# Reading a minibinder's interface with a bacterial dehydrogenase domain

A proline, set in a loop between a tyrosine and a methionine, is the landmark of this site. Its ring offers a rigid, nonpolar surface, and the helices nearby add a mixture of leucines and charged side chains. The target is a bacterial 3-hydroxyacyl-CoA dehydrogenase C-terminal domain-containing protein, and its partner is a helical minibinder of 91 residues. All structures here are computed, and every verdict rests on prediction rather than on a measurement of binding.

Target sequence: MLQATRKEALNLLDLGIASVEDIDQAVIKGLGYPMGPFQLLDLTGIDLAYHVGMEKYQASGNEDDKPSPTIVEKFNKGEWGKKVGKGFYTY

Starting binder: SLRGIVEFFVDSIRKIVDFLPDEAAEVTRDAVEAVLENANDAEIVIEKVEDAIRKHKEYLERHGEPNEVVEQMIELLKVFLDWVKEYKRSQ

Folding the sequences together gives this model.
Amino acid sequence: MLQATRKEALNLLDLGIASVEDIDQAVIKGLGYPMGPFQLLDLTGIDLAYHVGMEKYQASGNEDDKPSPTIVEKFNKGEWGKKVGKGFYTY
Amino acid sequence: SLRGIVEFFVDSIRKIVDFLPDEAAEVTRDAVEAVLENANDAEIVIEKVEDAIRKHKEYLERHGEPNEVVEQMIELLKVFLDWVKEYKRSQ
Repeated sequence: MLQATRKEALNLLDLGIASVEDIDQAVIKGLGYPMGPFQLLDLTGIDLAYHVGMEKYQASGNEDDKPSPTIVEKFNKGEWGKKVGKGFYTY
Repeated sequence: SLRGIVEFFVDSIRKIVDFLPDEAAEVTRDAVEAVLENANDAEIVIEKVEDAIRKHKEYLERHGEPNEVVEQMIELLKVFLDWVKEYKRSQ
């Protein structure tokens, strides 16, 4: 059984294949994980994920390290997660 | 499984540990080592996670100013703690 990763979850979302909620529930129910990747992003901060991703991208020059368009959009909108009341979910 | 819970949260912690202040990062790395070494004993894992939470809170008190990354690590550790406690209760 393959484990879902943050990168694969964001790719599925960006391609429009599945919703935020459906991906998180598939990970929780299907893999038995404590929480889904988007719940975790909201907990730890989308702004942190943006900065980590940008540091990796700048260091590698690899387009595959570039933060997903959704992460960039939410960062720019100030939708940074639970700490600000909105990320992938509303709190 | 307990090891599965530990590995999930350790992976999550490792994504952000390098963005912590040096003292808090060291506390976090010590805690990761301890929980991995004891990933078959929920009581010890609980003790080590509680100790890590306390040390991060003490860090914030000593420095007298907020640190968003330290605060986010505390919240992640609290969720980790809740999952290990629930695992232990279910045994």

The binder presents its first and fourth helices. From the first, F8 lies against the target's Y33, P34 and M35, with F9 also on P34, while S12, I16 and F19 follow a path across target L40, L48, V52 and E55. From the fourth, W83 meets target P34, V79 and L76 cover target L43 and T44, and E68 and Q72 reach target K83.

Mutations always refer to the binder. Each variant is made from the incumbent, the best design so far, and compared with it.

## The first helix and the target's leucines

The variant F9Y/I16V/F19Y/E68K is a poorer predicted binder than the starting design, which remains the incumbent. The model cannot place it reliably, so only the old contacts offer clues. Hydroxyls are added to rings that met target P34, L48 and V52, the side chain against target L48 shortens, and a salt bridge partner of target K83 turns positive. Any of these could contribute.

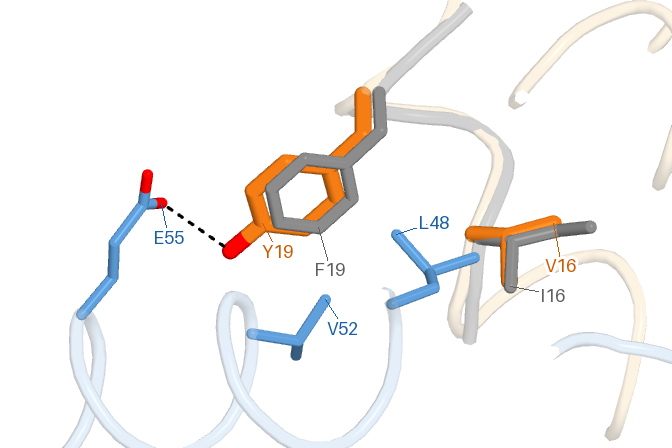
F19Y and I16V beside target L48, V52 and E55, with old side chains in gray, new ones in orange and target residues in blue, as in all the close-ups. Each close-up shows one of several predicted models, with close polar atoms joined by dashes; the text follows the consensus of the predictions, so the two can differ.

S12A gives a far better predicted binder and becomes the incumbent. Both serine and alanine sit against target L40, but alanine brings no hydroxyl to that greasy surface. Binder F9 now also reaches target M35, and binder Q72 gains a hydrogen bond to the backbone of target L43. Burying an unpaired polar group is costly and alanine favors helices, so one small change may help both helices settle.

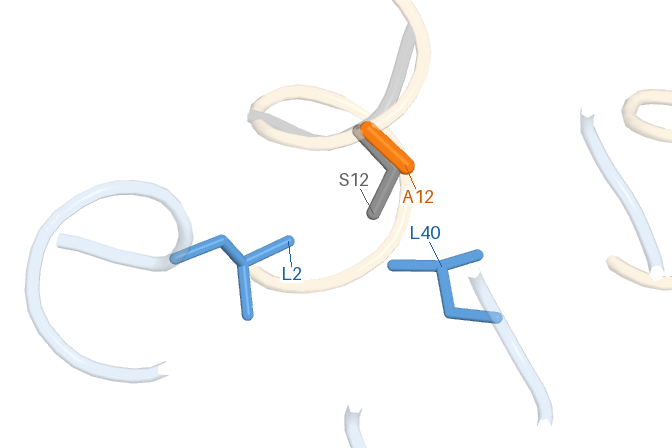
S12A with target L2 and L40.

With F8Q/L76F, the result is a far poorer predicted binder, and the incumbent stays. No trustworthy pose emerges. Binder F8 had nestled among target L2, Y33, P34 and M35, a nonpolar group that glutamine would probably serve badly. The larger ring at position 76 might also crowd target T44, and this variant cannot separate the two effects.

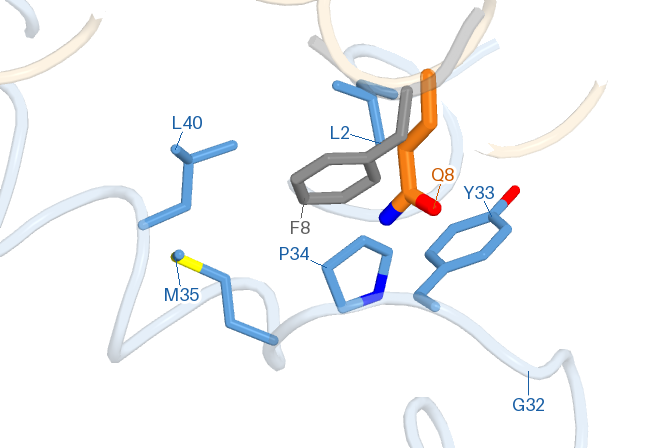
F8Q, with the variant laid onto the earlier pose, among target L2, G32, Y33, P34, M35 and L40.

K15Q/F19R is a better predicted binder, and both mutations are carried forward. Binder K15 rested against target L2 and Q3, whereas glutamine only grazes those residues and R6. Arginine at position 19 keeps the contacts with target L48 and V52 and forms a salt bridge with E55. Its hydrocarbon stem and charged tip suit this mixed surface, though removing a positive charge near target R6 could equally explain the gain.

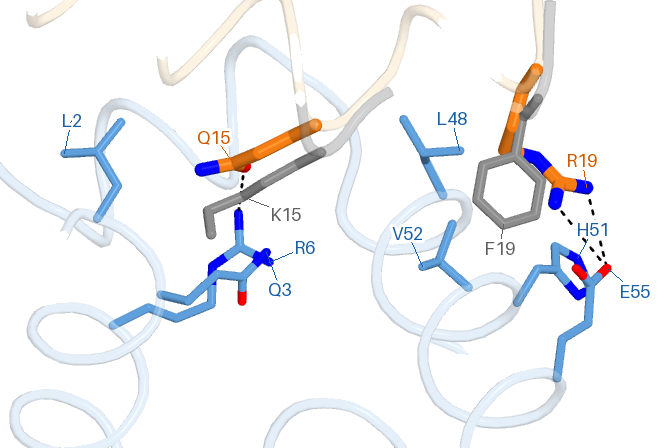
F19R and K15Q with target L2, Q3, R6, L48, H51, V52 and E55.

## The charged edges and the proline loop

Q15R/E68L makes a far poorer predicted binder and is set aside. The new arginine contacts target L2 and hydrogen-bonds to Q3, but it brings positive charge near target R6. Leucine at position 68 gives up the salt bridge with target K83 and hardly reaches that residue. Although this also removes an acid from beside target D47, the overall exchange of charges seems unfavorable.

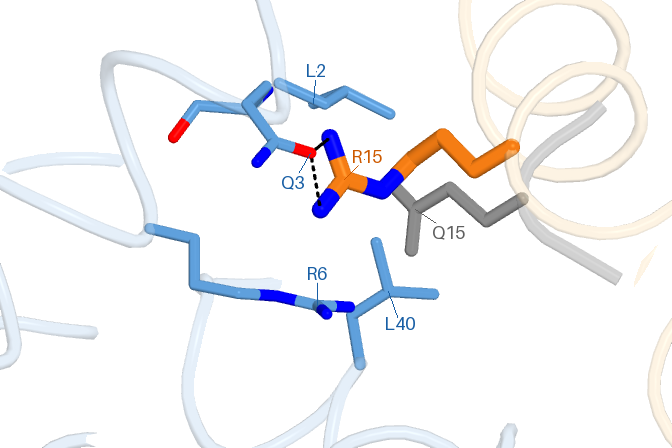
Q15R beside target L2, Q3, R6 and L40.

The combination F8E/F9L/R19N/L76I is a far poorer predicted binder, so the incumbent holds. Its position on the target is uncertain. Both phenylalanines that covered target P34 and M35 are gone, one replaced by a charge that would be expensive to bury. Asparagine also lacks arginine's reach toward target E55, and isoleucine alters the shape beside target L43 and T44. No single cause can be picked out.

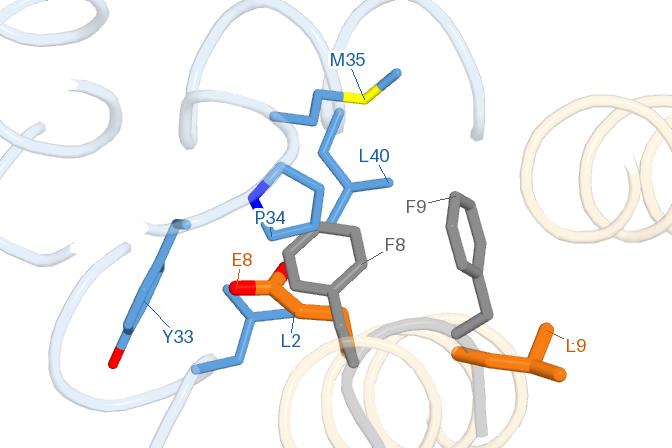
F8E and F9L with target L2, Y33, P34, M35 and L40.

F9L/R19Y also yields a far poorer predicted binder and is not kept. The binder shifts, and neither new side chain maintains a hold on the target. Position 9 loses target P34 and M35, while position 19 loses L48, V52 and E55. Leucine may be a weak substitute for a flat ring against proline, but the tyrosine could also be responsible.

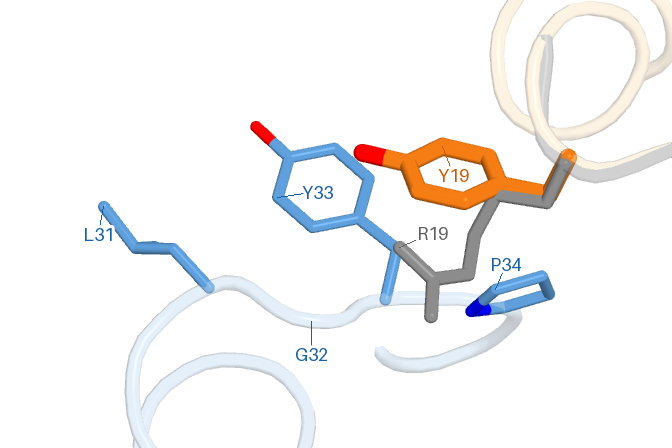
R19Y, with the old binder laid onto the new pose, near target L31, G32, Y33 and P34.

Next comes F9L/Q15M/L76F/W83M, a far poorer predicted binder that leaves the incumbent in place. The model finds no dependable arrangement for it. Aromatic rings at binder positions 9 and 83 both leave target P34, while the residues facing target L2 and T44 change too. All the replacements are hydrophobic, which suggests that greasiness without the appropriate shape is insufficient.

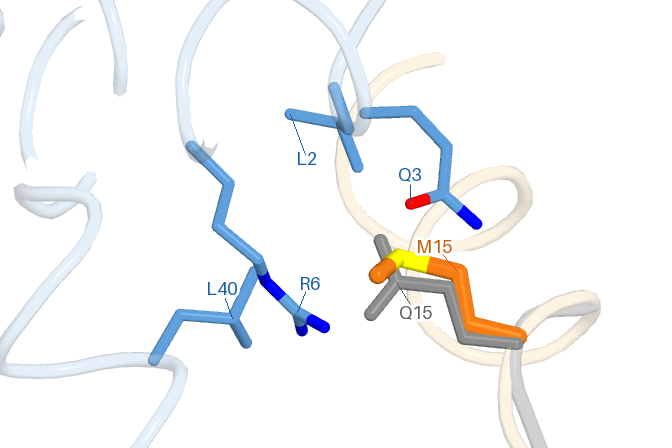
Q15M with target L2, Q3, R6 and L40.

## The fourth helix and the start of the target chain

D11E/K57E/Q72R/W83F is a better predicted binder and takes over as the incumbent. Binder D11 simply touched target L2, whereas the longer glutamate lies against M1 and L2 and hydrogen-bonds to their backbone. Binder R72 trades glutamine's hydrogen bond to the backbone of target T44 for a salt bridge with D47. It sits near the positive target K83, but binder E71 now pairs with that lysine, perhaps easing the repulsion.

At binder position 83, phenylalanine preserves tryptophan's contact with target P34. Position 57, on the third helix, has no lasting contact before or after. The new polar interactions are a plausible source of the gain, but the credit belongs to the set.

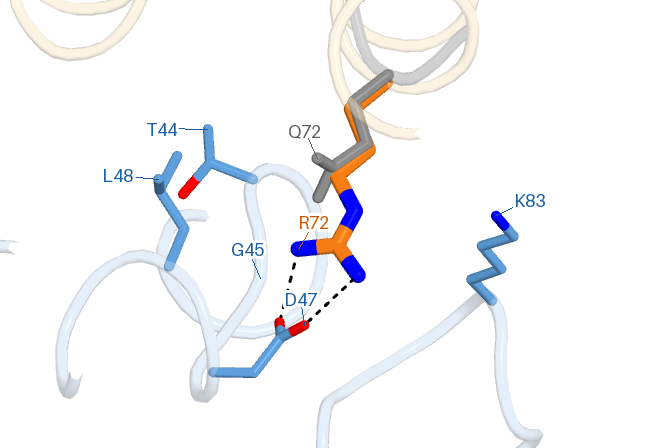
Q72R among target T44, G45, D47, L48 and K83.

On its own, E75A produces a poorer predicted binder and is dropped. The glutamate laid its stem against target L43 and formed a salt bridge with K82. Alanine only brushes L43, and binder L76 loses its contact there too. These losses may explain the decline in this setting, without proving the glutamate indispensable.

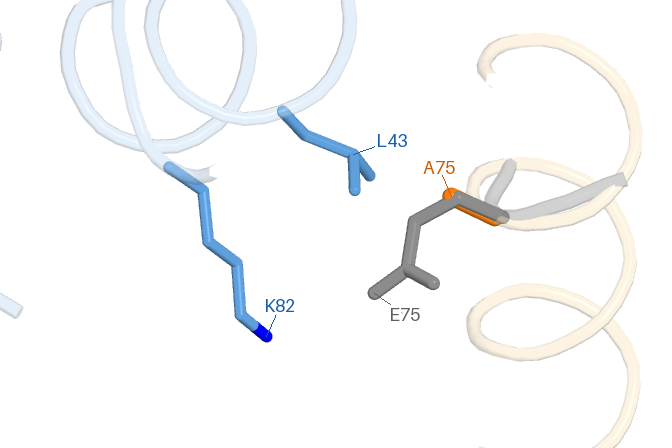
E75A with target L43 and K82.

V79A is neither a better nor a poorer predicted binder to any clear degree, and the incumbent is retained. Valine rested on target L43, while alanine just skims L43 and M35. Binder L76 moves its contact from target L43 to T44, and binder Q15 gains a hydrogen bond with target Q3. Small adjustments may make up for the missing bulk.

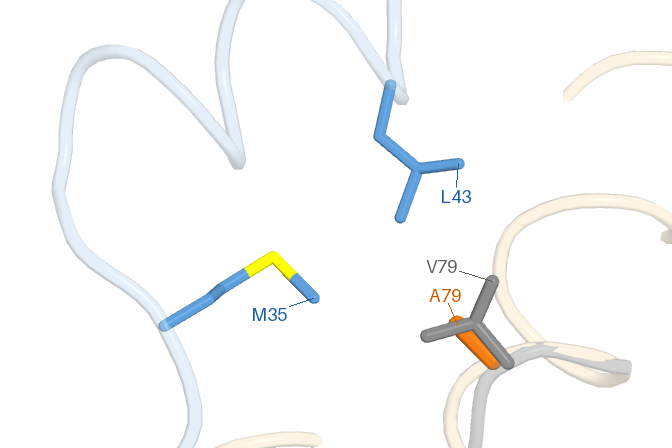
V79A with target M35 and L43.

E11W/E75D/L76V/F83V turns out to be a poorer predicted binder and goes no further. Tryptophan spreads over target L2, Q3, R6 and L40 but lacks the glutamate's backbone hydrogen bonds. The shorter acid at position 75 no longer pairs with target K82. The two valines still meet target L43 and P34, and binder F8 gains target L40, while binder R19 loses target V52. The added nonpolar contact apparently fails to repay what is lost.

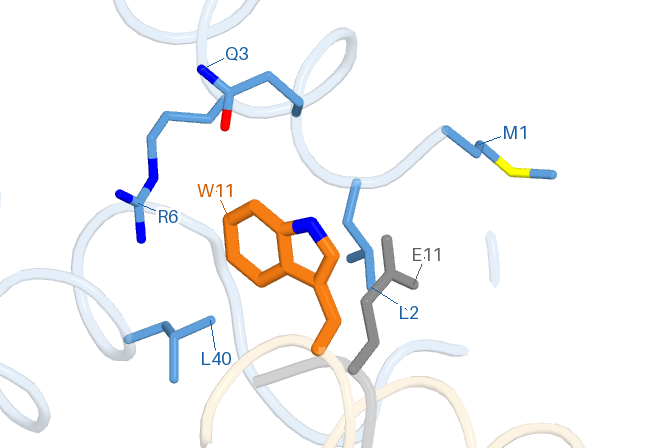
E11W with target M1, L2, Q3, R6 and L40.

## The outer surface and the two contact helices

E58D leaves the design about as good a predicted binder as before and is not adopted. Neither acid at this third-helix position engages the target consistently. Keeping the charge while shortening a side chain outside the interface would be expected to matter little.

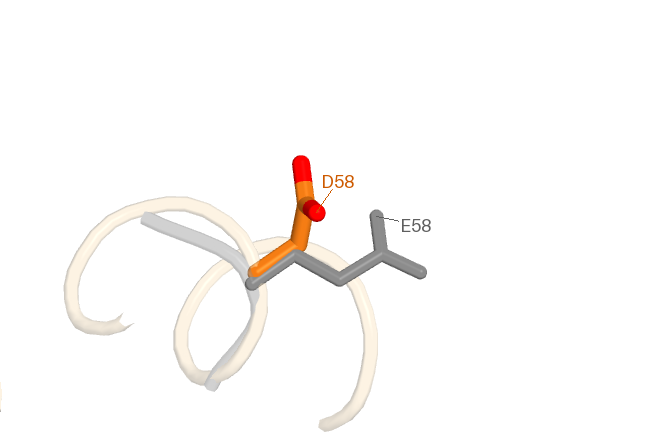
E58D, with no target residue near enough to be drawn.

The single mutation F8L gives a far poorer predicted binder, and phenylalanine stays. Leucine still meets target L2 and P34 and picks up L40, but it loses Y33 and M35. Binder F9 also comes away from target P34 and M35, and binder E11 no longer rests against target M1. A new contact between binder L76 and target T44 does not rescue it. The ring at position 8 seems both to fill its own niche and to position its neighbors.

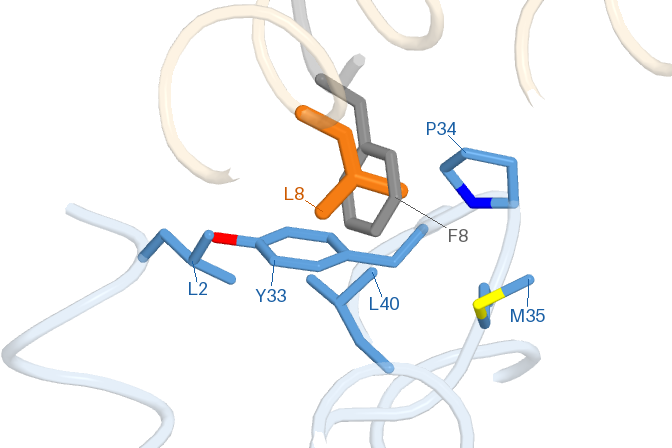
F8L among target L2, Y33, P34, M35 and L40.

Together, E75A/V79A make a roughly equivalent predicted binder, leaving the incumbent unchanged. The salt bridge with target K82 disappears, and both alanines touch target L43 only lightly. Binder L76 turns to target T44, and binder Q15 meets target Q3. Since E75A alone was unfavorable, these rearrangements may compensate, but the contacts do not settle why the pair is tolerated.

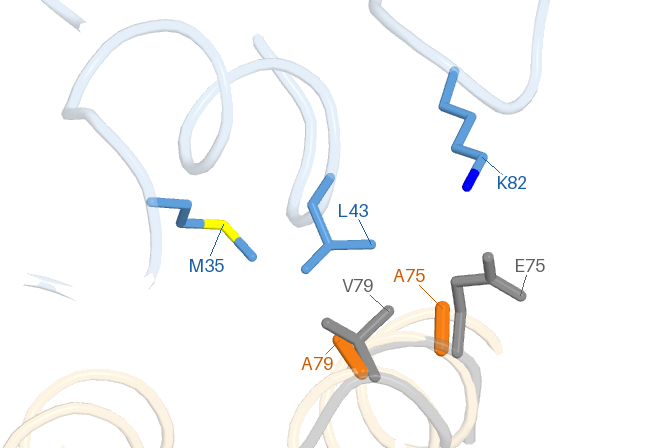
V79A and E75A with target M35, L43 and K82.

E11D/R19F/R72Q/F83W is a far poorer predicted binder and is discarded. Although these are all starting residues, the binder adopts a different pose. Its F19 now meets target P34, Q72 meets target Y33, W83 lies against target V52 and K56, and D11 grazes target L43 and T44. The salt bridges and backbone hydrogen bonds of the replaced residues may collectively have helped specify the orientation.

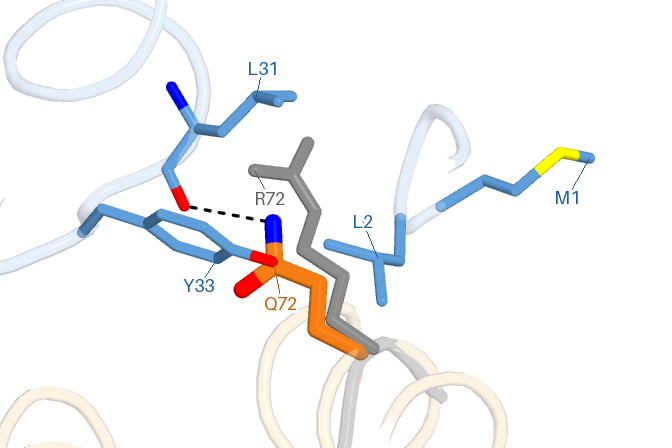
R72Q, with the old binder laid onto the new pose, near target M1, L2, L31 and Y33.

With E71D/V79A, the design is a comparable predicted binder, so the incumbent stands. The shorter acid loses the salt bridge with target K83. Alanine again sits lightly against target M35 and L43, and binder L76 again switches to target T44. The bridge from position 71 appears dispensable here, possibly because binder E68 serves the same lysine.

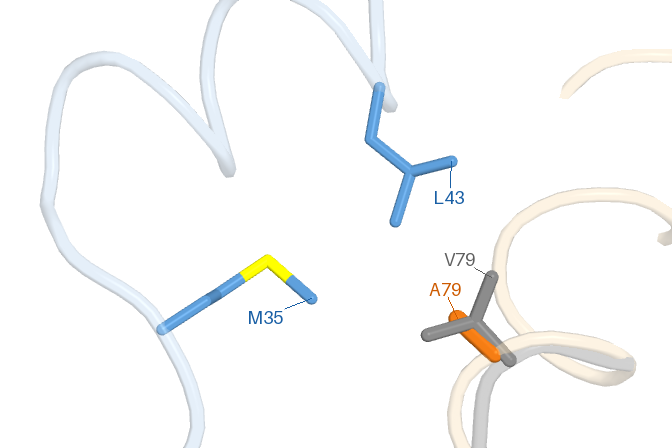
V79A beside target M35 and L43.

R19Q is about as good a predicted binder as the incumbent and does not replace it. Glutamine keeps the contacts with target L48 and V52 but forms no salt bridge with E55. Covering those nonpolar residues may therefore matter more than pairing the charges.

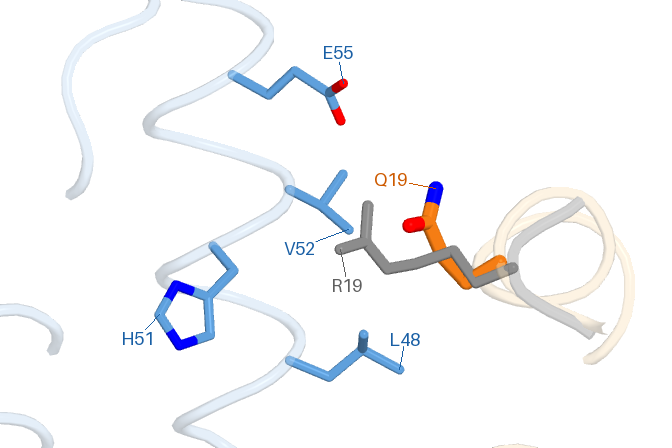
R19Q with target L48, H51, V52 and E55.

## The complete interface

The best design overall is the incumbent established by D11E/K57E/Q72R/W83F, which also carries S12A and K15Q/F19R. It is a far better predicted binder than the starting design, and its interface is modelled with confidence.

Final binder: SLRGIVEFFVEAIRQIVDRLPDEAAEVTRDAVEAVLENANDAEIVIEKVEDAIRKHEEYLERHGEPNEVVERMIELLKVFLDFVKEYKRSQ

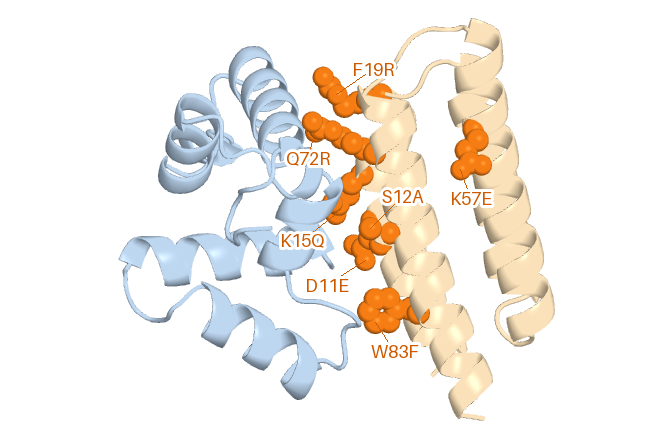
The whole final complex, with the target in pale blue, the binder in pale orange and side chains that differ from the start as orange spheres.

## What this target wants

The predictions favor a nonpolar center built around the target's proline loop. The clearest preferences are phenylalanine at binder position 8, against target L2, Y33, P34 and M35, and a small alanine at position 12, against target L40. Binder F9 and F83 add rings around the proline, while I16 covers target L48 and L76 meets target L43. Those four positions changed only in combinations, so their individual requirements are less certain.

At the edges, the predictions favor long polar side chains. Binder E11 reaches the backbone of target M1 and L2, R72 pairs with target D47, and E68 and E75 pair with target K83 and K82, although the cost of losing E75 depends on context. Arginine or glutamine at position 19 can cover target L48 and V52. Binder positions 58, 71 and 79 tolerate the smaller residues tried.

The changes to avoid are removing the ring at position 8 and leaving a serine hydroxyl against target L40. On less direct evidence, the predictions also discourage stripping other rings from the proline loop and placing positive charge at binder position 15, beside target R6.